# Antibody Fv design against a thioredoxin-dependent peroxiredoxin

Target sequence: MQIDDFVAAATSGKTVKLSELRGKRVLVYFYPKDDTPGCTVEGMDFSRLYAEFQALNCEIFGVSRDSLSSHEKFKCKLEMPFELLSDPDEVLCKQFDVMKLKNSYGKEVMGVERSTFLFDEAGQLLQAWRGVKSAEHAQSVLDYLKSL

Starting Fv: VH: EVQLQESGPSLVKPSQTLSLTCSVTGDSVTSNAWSWIRKFPGNKLEYMGYIDYDGSTYYHPSLKSRISITRDTSKNQYYLQLNSVTTEDTATYYCASQWDGVWGAGTTVTVSS VL: DIVLTQSPATLSVTPGDSVSLSCRASQSIFFLLHWYQQKSHESPRLLIKYAELRASGIPSRFSGSGSGTDFTLSINSVETEDFGMYFCQQLLKLPSTFGGGTKLEIK

Co-folded model of the target and the binder:
């Protein structure tokens, strides 16, 4: 999989474009839905570790299919120090291949598989984590960064 | 600011259906997840269920055969329906946001002949 | 179901005292716990969200701490308006569950 660039609407009135972030490591984590327990745990864990990611020259963005309005509430509620990207049309989800068919109450629906992607300072994909559990994931990503 | 207000009967006879309304102001009923919670005499709280942003629902397993939670987006309201009530359903019923800790003041419902 | 055990059941104090209220979960809920205050005939009032984040408009004398299974609500220098019921709620698993409450009353 090759990701050359992406652009997305973000919280705080921002637009995020990967090609404008050269010189920084960029971490993008995909989660299913704002406000849910797993997504709250993951978001809070990344938030608590954010200063350590910054010390390793790494910016963090969370991505879900929720609206910007939902993202602003979620970010504010958890006091997240990083921006959330809104992907209601699944453009990023399809580009990163994080949509997975799952069985929800007798129906087959497409949903977001919890995944994280790390880009180096040149914008090249350095590492990917797919199908992760929300707990302890942020620390394992930080440990990876520390090992580089 | 989000505010929630319950309304409905204060007295229901055994075997009847309890129907309650929650009026939501300061948010759209489709922009959040909304729950029903009840407090029994003796102050025990029981989570009953919720309706999600997309209208899907969760119900407490002990209530699943007799509970229904629905919404009306044009009125910005959501509803509790509890069928076949008994005196053990006597409680104060609250509407609440599922995740945000916003509650209504509650409405007391007595089930009695 | 995840059981939340609150202690003490009743806490009698004089205004100005500092107190700690305990909520213990039967399994780890990480930090997914809310603290509420409820006075007679009023809506439950959210004090602390997600174990440690003070809700909007809540005085700084209220604070929350803990994670996993053991959680504490602290009130520094109790004021007369603080007397009432306090309870916790876990948000990890459905059905959501609540503690039995701690009544804070004037000595």
């Amino acid at each position: 999989m090759q990701i050359d660039d992406f652009v997305a609407a973000a919280t705080s009135g921002k637009t995020v474009k990967l090609s404008e972030l050269r010189g920084k490591r960029v971490l993008v984590y995909f989660y299913p839905k704002d406000d849910t327990p797993g997504c709250t745990v993951e978001g809070m864990d990344f938030s608590r570790l954010y200063a350590e990611f910054q010390a390793l020259n790494c910016e963090i963005f969370g991505v879900s299919r929720d609206s910007l309005s939902s993202h602003e509430k979620f970010k504010c509620k958890l006091e997240m120090p990083f921006e959330l990207l809104s992907d209601p049309d699944e453009v990023l989800c399809k580009q990163f291949d994080v949509m997975k068919l799952k069985n929800s109450y007798g129906k087959e629906v497409m949903g977001v598989e919890r995944s994280t992607f790390l880009f180096d300072e040149a914008g090249q994909l350095l590492q990917a984590w797919r199908g992760v559990k929300s707990a302890e994931h942020a620390q394992s990503v930080l440990d990876y960064l520390k090992s580089l | 600011e989000v505010q929630l207000q319950e309304s409905g009967p204060s007295l229901v006879k055994p075997s009847q259906t309890l129907s309650l309304t929650c009026s939501v102001t300061g948010d759209s009923v489709t922009s959040n997840a909304w729950s029903w919670i009840r407090k029994f005499p003796g102050n025990k709280l029981e989570y009953m269920g919720y309706i999600d942003y997309d209208g899907s629902t969760y119900y407490h397993p002990s209530l699943k055969s007799r509970i229904s939670i629905t919404r009306d987006t044009s009125k910005n309201q959501y509803y509790l329906q509890l069928n076949s009530v008994t005196t053990e359903d006597t409680a104060t019923y609250y509407c609440a946001s599922q995740w945000d800790g916003v509650w209504g003041a509650g409405t007391t419902v007595t089930v009695s002949s | 179901d995840i059981v939340l055990t609150q202690s003490p059941a009743t806490l009698s104090v004089t205004p100005g005292d500092s107190v700690s209220l305990s909520c213990r979960a039967s399994q780890s809920i990480f930090f997914l716990l809310h603290w509420y205050q409820q006075k007679s005939h009023e809506s439950p009032r959210l004090l602390i969200k997600y174990a440690e984040l003070r809700a909007s408009g809540i005085p700084s004398r209220f604070s929350g701490s803990g994670s996993g299974t053991d959680f504490t609500l602290s009130i520094n220098s109790v004021e007369t308006e603080d007397f009432g019921m306090y309870f916790c709620q876990q948000l990890l698993k459905l059905p959501s569950t609540f503690g039995g409450g701690t009544k804070l009353e004037i000595k």

The target is a thioredoxin-dependent peroxiredoxin from Betaproteobacteria. The site runs from a charged loop (Lys33 to Thr36) into a helix that displays Pro37, Thr40, Val41, Met44 and Arg48. Another helical stretch supplies Lys73, Cys76, Lys77 and Leu78, and the loop residues Glu79 and Ala135 complete the surface.

Antibody residues are marked HC for the heavy chain or LC for the light chain, and residues without a prefix belong to the target. Numbering is sequential along each chain and follows no antibody scheme. In the starting design, the LC covers most of the nonpolar helical surface, while the HC meets the charged loop and forms salt bridges with Lys73 and Lys77.

Every structure and every effect on binding described here is a computer prediction, not a measurement. Each candidate is built on and compared with the working design, meaning the best design up to that point.

## The light chain on the helical face

Candidate 1 is LC Leu32Ala, at a CDR-L1 leucine that rests against Pro37, Thr40 and Val41. The modelled interface deteriorates sharply, and the starting Fv remains the working design. No reliable placement is predicted for the mutant, so its contacts cannot be read. Alanine is probably too short to cover the stretch of helix that the branched leucine shields from water.

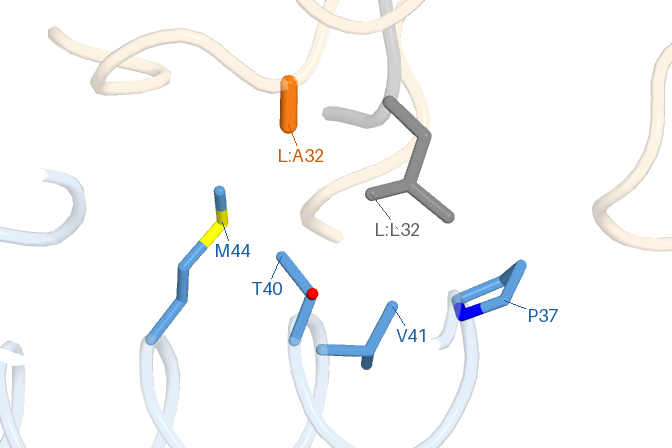
LC Leu32Ala beside Pro37, Thr40, Val41 and Met44, with the old side chain in gray, the new one in orange and target residues in blue. Dashes in these pictures mark polar contacts in a single prediction; the text follows the consensus of the predictions, so the two can differ.

In CDR-L2, LC Tyr50 spans the two helical stretches, touching Thr40, Lys77 and Leu78. Candidate 2, LC Tyr50Glu, replaces its ring with an acid. The result is a large deterioration of the modelled interface, and the mutation is dropped. The pose becomes uncertain. Glutamate could in principle pair with Lys77, but this spot seems to need a nonpolar surface against Leu78 and the hydrocarbon part of the lysine.

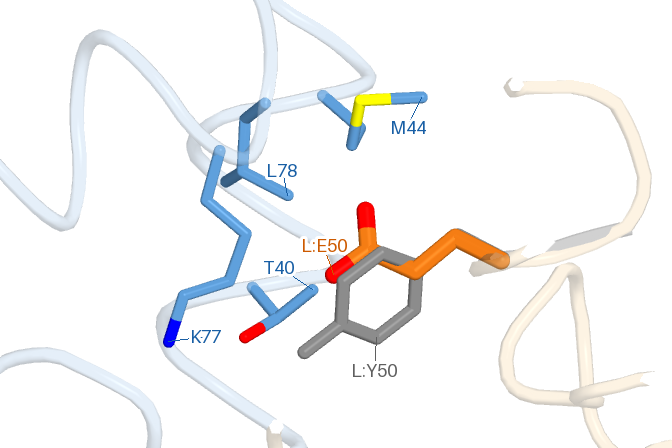
LC Tyr50Glu, overlaid on the working design's pose, with Thr40, Met44, Lys77 and Leu78.

Candidate 3, LC Tyr50Trp, offers a larger aromatic group to the same neighbours, Thr40, Lys77 and Leu78. Here too the modelled interface deteriorates severely, so tyrosine stays. With no trustworthy pose to inspect, one plausible reading is that the fused rings of tryptophan do not fit a space suited to a single ring.

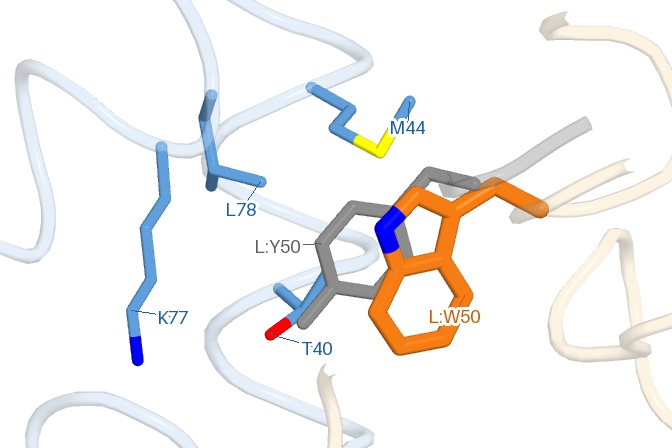
LC Tyr50Trp among Thr40, Met44, Lys77 and Leu78.

Candidate 4 carries LC Phe31Gln in CDR-L1, where the phenylalanine lies across Thr40, Val41, Met44 and Arg48. The modelled interface improves greatly, and this becomes the working design. The glutamine packs against Met44 alone. Elsewhere, LC Glu52 loses its salt bridge to Arg48, and LC Leu53 loses contact with Met44. These losses do not explain the gain. Perhaps the bulky ring keeps the rest of the Fv from settling well, in which case its broad contact is a poor guide to its value.

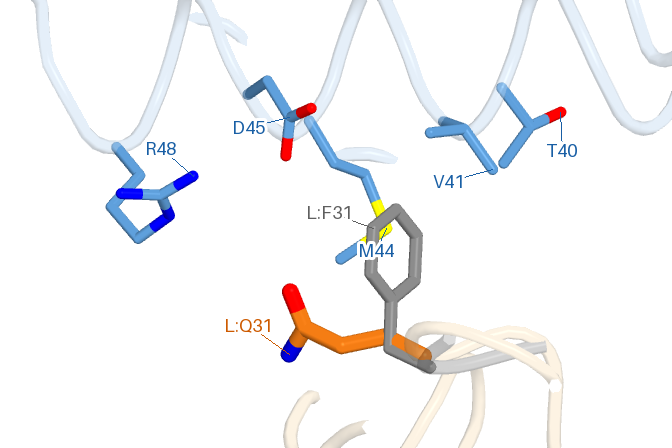
LC Phe31Gln facing Thr40, Val41, Met44, Asp45 and Arg48.

## Around Lys77, Val41 and the charged loop

HC Asp100 in CDR-H3 forms a salt bridge with Lys77, and candidate 5 changes it through HC Asp100Tyr. The modelled interface deteriorates by a wide margin, and the aspartate is retained. The prediction gives no dependable arrangement of the two proteins. Tyrosine removes the lysine's countercharge and adds considerable bulk, and either could be responsible.

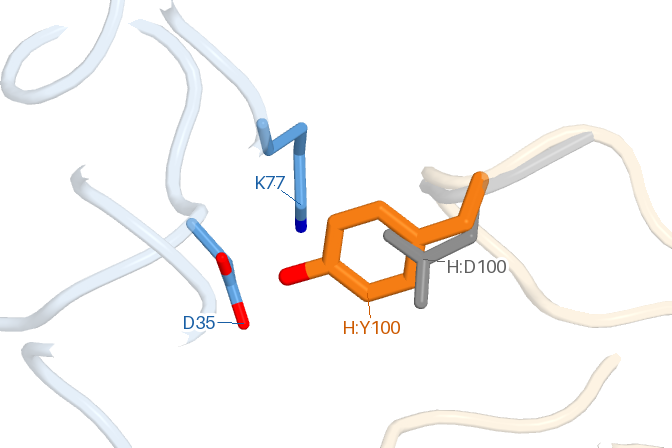
HC Asp100Tyr, superimposed on the working design's pose, near Asp35 and Lys77.

Candidate 6 is LC Phe30Glu, at a CDR-L1 ring that contacts Val41 and Ala135. A steep deterioration of the modelled interface follows, leaving the working design as it is. The mutant cannot be placed with confidence. Valine and alanine side chains offer nothing to a carboxylate, so a charge here probably pays for leaving water while giving up the ring's hydrophobic contact.

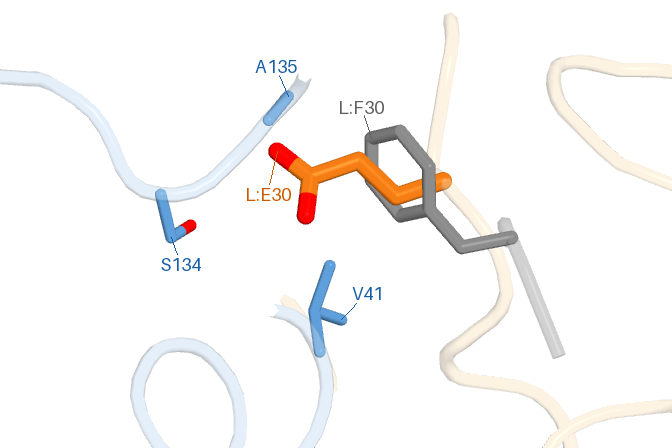
LC Phe30Glu next to Val41, Ser134 and Ala135.

Candidate 7, HC Tyr53Phe, takes the hydroxyl off a CDR-H2 tyrosine that leans on Lys33 and hydrogen bonds to Asp35. The modelled interface deteriorates, and the mutation is not kept. The ring still lies against Lys33, but the bond to Asp35 is gone. This suggests that a hydrogen bond to the loop is a useful part of what the position provides.

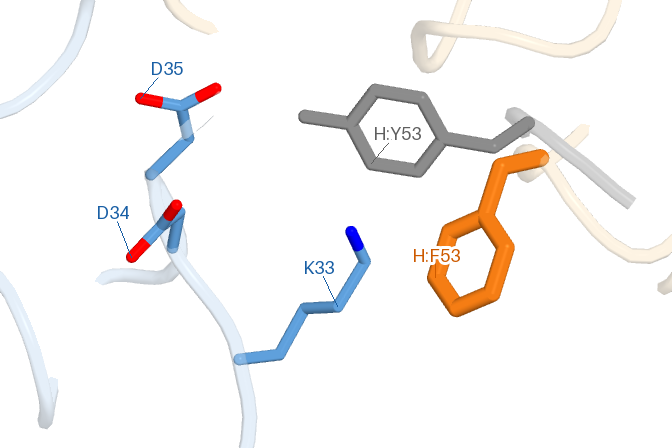
HC Tyr53Phe beside Lys33, Asp34 and Asp35.

Candidate 8 combines HC Asp27Ser + HC Asp100Tyr. In the working design, HC Asp27 of CDR-H1 now only grazes Lys73, while HC Asp100 holds its salt bridge to Lys77. The modelled interface deteriorates strongly, and neither mutation is carried forward. No credible pose emerges. HC Asp100Tyr does comparable damage alone, so the pair says little about serine at HC position 27.

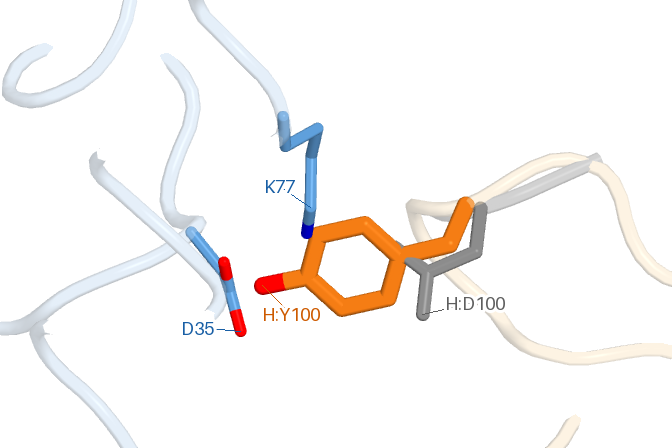
The HC Asp100Tyr mutation of candidate 8, overlaid on the working design's pose, with Asp35 and Lys77.

## Met44, Pro37 and the Lys73 to Glu79 segment

Candidate 9, LC Gln31Pro, replaces the glutamine that touches Met44. The modelled interface is essentially unchanged, and the working design keeps glutamine. Proline also sits against Met44, and LC Glu52 gains a contact with that methionine. Since two such different residues perform alike, the glutamine's amide is probably dispensable, and being smaller than phenylalanine may matter more.

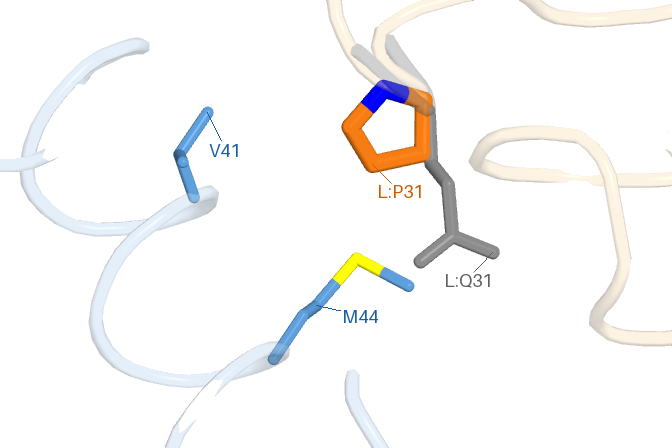
LC Gln31Pro with Val41 and Met44.

Two leucines change in candidate 10, LC Leu53Gln + LC Leu92Val. The first, in CDR-L2, lies against Leu78 and Glu79, and the second, in CDR-L3, just reaches Pro37. The modelled interface deteriorates heavily, and both leucines stay. The pose is too uncertain to yield contacts. A polar amide may be a poor partner for Leu78, but this candidate cannot separate that effect from the change in CDR-L3.

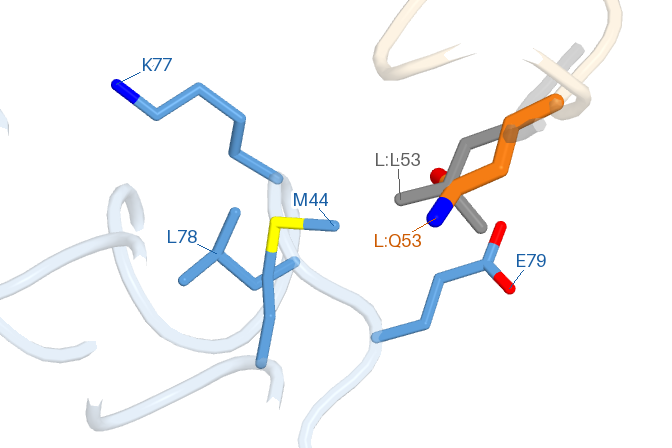
The LC Leu53Gln mutation of candidate 10 near Met44, Lys77, Leu78 and Glu79.

Candidate 11 is LC Lys49Gln. This framework lysine runs alongside Lys77 and hydrogen bonds to its backbone. The deterioration of the modelled interface is large, and the mutation is discarded. The Fv has no well-defined position on the target. Glutamine can also donate hydrogen bonds, but it is shorter and uncharged, so it may fail to reach or hold the same backbone group.

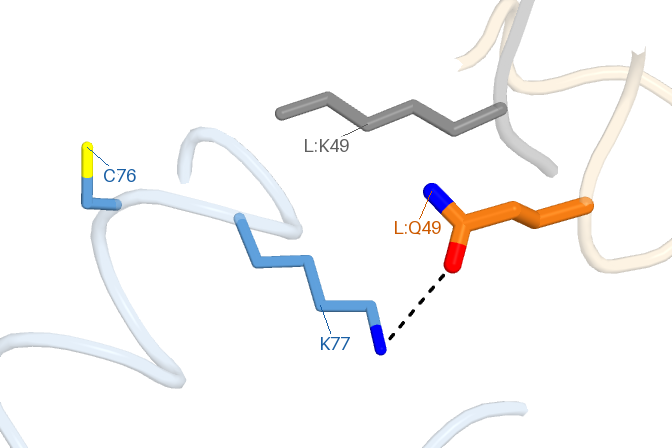
LC Lys49Gln beside Cys76 and Lys77.

Candidate 12 pairs HC Asp27Gly + LC Leu53Val, changing the aspartate at the fringe of Lys73 and the leucine against Leu78 and Glu79. The modelled interface deteriorates drastically, and the working design stands. Again there is no reliable pose. Valine is hydrophobic but has less reach than leucine, while glycine may loosen CDR-H1. Neither mutation is tested alone, so the cause stays open.

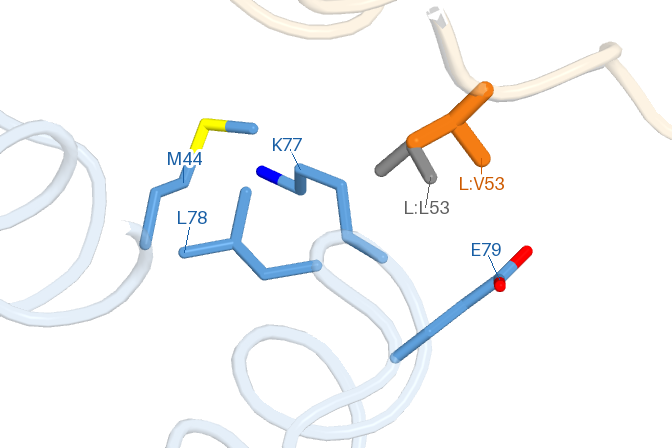
The LC Leu53Val mutation of candidate 12, superimposed on the working design's pose, with Met44, Lys77, Leu78 and Glu79.

Candidate 13 carries LC Leu92Val by itself, at the leucine that brushes Pro37. The modelled interface deteriorates sharply, and leucine is retained. Valine makes the same glancing contact, but LC Lys49 loses both its hydrogen bond and its packing with Lys77, and LC Tyr50 also parts from that lysine. The effect appears indirect: a side chain that branches next to the backbone may reshape CDR-L3 or tilt the Fv. This mutation could also account for the outcome of candidate 10.

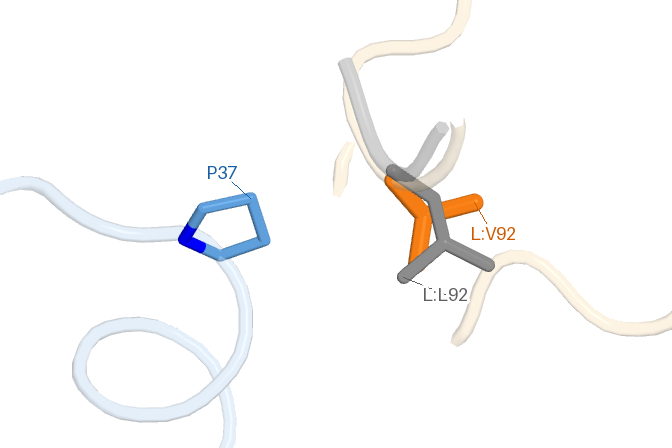
LC Leu92Val next to Pro37.

Candidate 14, HC Asp27Tyr + HC Ser31Tyr, puts rings at two CDR-H1 positions that make only marginal contact with Lys73. The modelled interface deteriorates greatly, and both mutations are dropped. The complex is not predicted with any certainty. Crowding or the loss of an acid near the lysine could be the cause, and the two mutations cannot be judged separately.

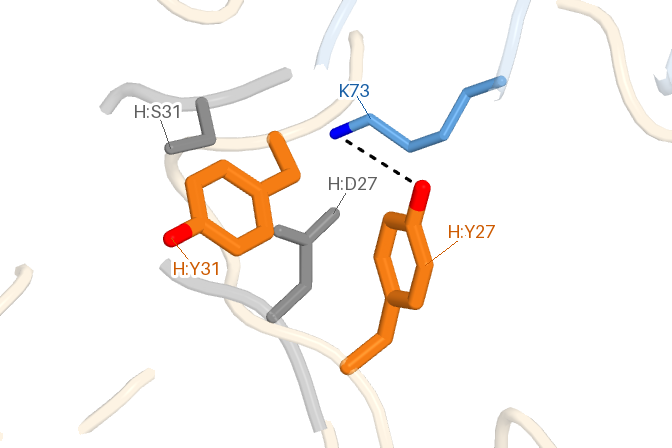
HC Asp27Tyr + HC Ser31Tyr around Lys73.

## The Lys33 loop and the adjoining helices

Candidate 15 is HC Tyr53Arg, at the tyrosine that rests on Lys33 and hydrogen bonds to Asp35. The modelled interface improves, and the mutation joins LC Phe31Gln in the working design. The arginine hydrogen bonds to the backbone of Asp34, although it brings a positive charge close to Lys33. HC Asp52 gains a salt bridge with that lysine, and HC Trp99 gains a hydrogen bond to the backbone of Asp35. The new polar network probably outweighs the repulsion. Together with the phenylalanine result, this points to a preference for a hydrogen bond donor here.

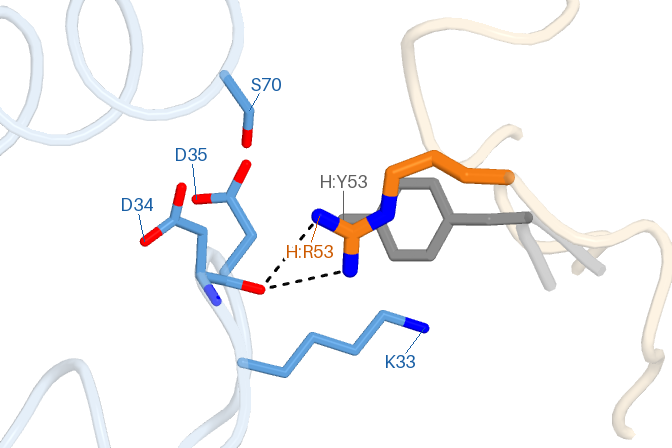
HC Tyr53Arg with Lys33, Asp34, Asp35 and Ser70.

Candidate 16, LC Phe30Tyr + LC Tyr50Phe, adds a hydroxyl to the ring on Val41 and Ala135 and removes one from the ring that now touches Thr40, Met44, Lys77 and Leu78. The pair improves the modelled interface, and both mutations are kept. Each ring retains its partners, and HC Trp99 gains contact with Thr36, so the contacts offer little explanation. A hydroxyl may be easier to accommodate near Ala135 than between the helices, but neither mutation can be credited alone.

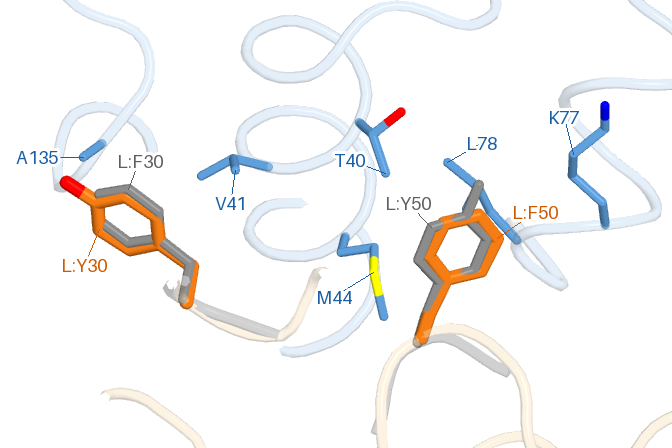
LC Phe30Tyr + LC Tyr50Phe with Thr40, Val41, Met44, Lys77, Leu78 and Ala135.

## The interface as a whole

Candidate 16 is the best design overall, carrying HC Tyr53Arg + LC Phe30Tyr + LC Phe31Gln + LC Tyr50Phe. Its modelled interface is greatly improved over the start and is predicted with confidence.

Final Fv: VH: EVQLQESGPSLVKPSQTLSLTCSVTGDSVTSNAWSWIRKFPGNKLEYMGYIDRDGSTYYHPSLKSRISITRDTSKNQYYLQLNSVTTEDTATYYCASQWDGVWGAGTTVTVSS VL: DIVLTQSPATLSVTPGDSVSLSCRASQSIYQLLHWYQQKSHESPRLLIKFAELRASGIPSRFSGSGSGTDFTLSINSVETEDFGMYFCQQLLKLPSTFGGGTKLEIK

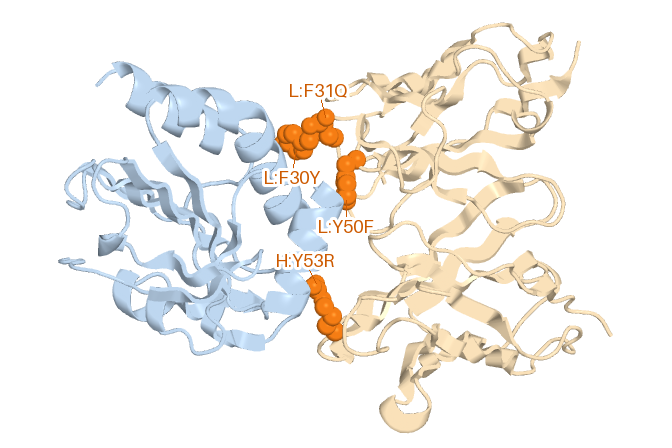
The whole final complex, with the target in pale blue, the Fv in pale orange and the side chains that differ from the start as orange spheres.

On the helical face, the predictions favor nonpolar contacts of closely matched size. LC Leu32 covers Pro37, Thr40 and Val41, a ring at LC position 30 meets Val41 and Ala135, and a single six-membered ring at LC position 50 spans the helices. LC position 31 does better with glutamine or proline against Met44 than with phenylalanine. LC Leu92 is worth preserving despite its slight contact. So, tentatively, is LC Leu53 against Leu78 and Glu79, although it is only ever changed alongside another residue.

Around that face, the predictions favor polar partners for the target's lysines and backbone. Lys77 is held by HC Asp100 and LC Lys49. The charged loop suits a hydrogen bond donor at HC position 53, where arginine reaches the backbone of Asp34 and Asp35 in the final design. Nearby, HC Asp52 pairs with Lys33, and HC Trp99 lies over Asp35, Thr36, Pro37 and Thr40. HC Asp27 again forms a salt bridge with Lys73, though its own contribution is not isolated, whereas a salt bridge to Arg48 appears unnecessary.

The predictions disfavor acids in place of the rings at LC positions 30 and 50, tryptophan at LC position 50, tyrosine in place of HC Asp100, and the pair of added tyrosines in CDR-H1. They also argue against shortening LC Leu32, LC Lys49 or LC Leu92, even when the substitution looks conservative.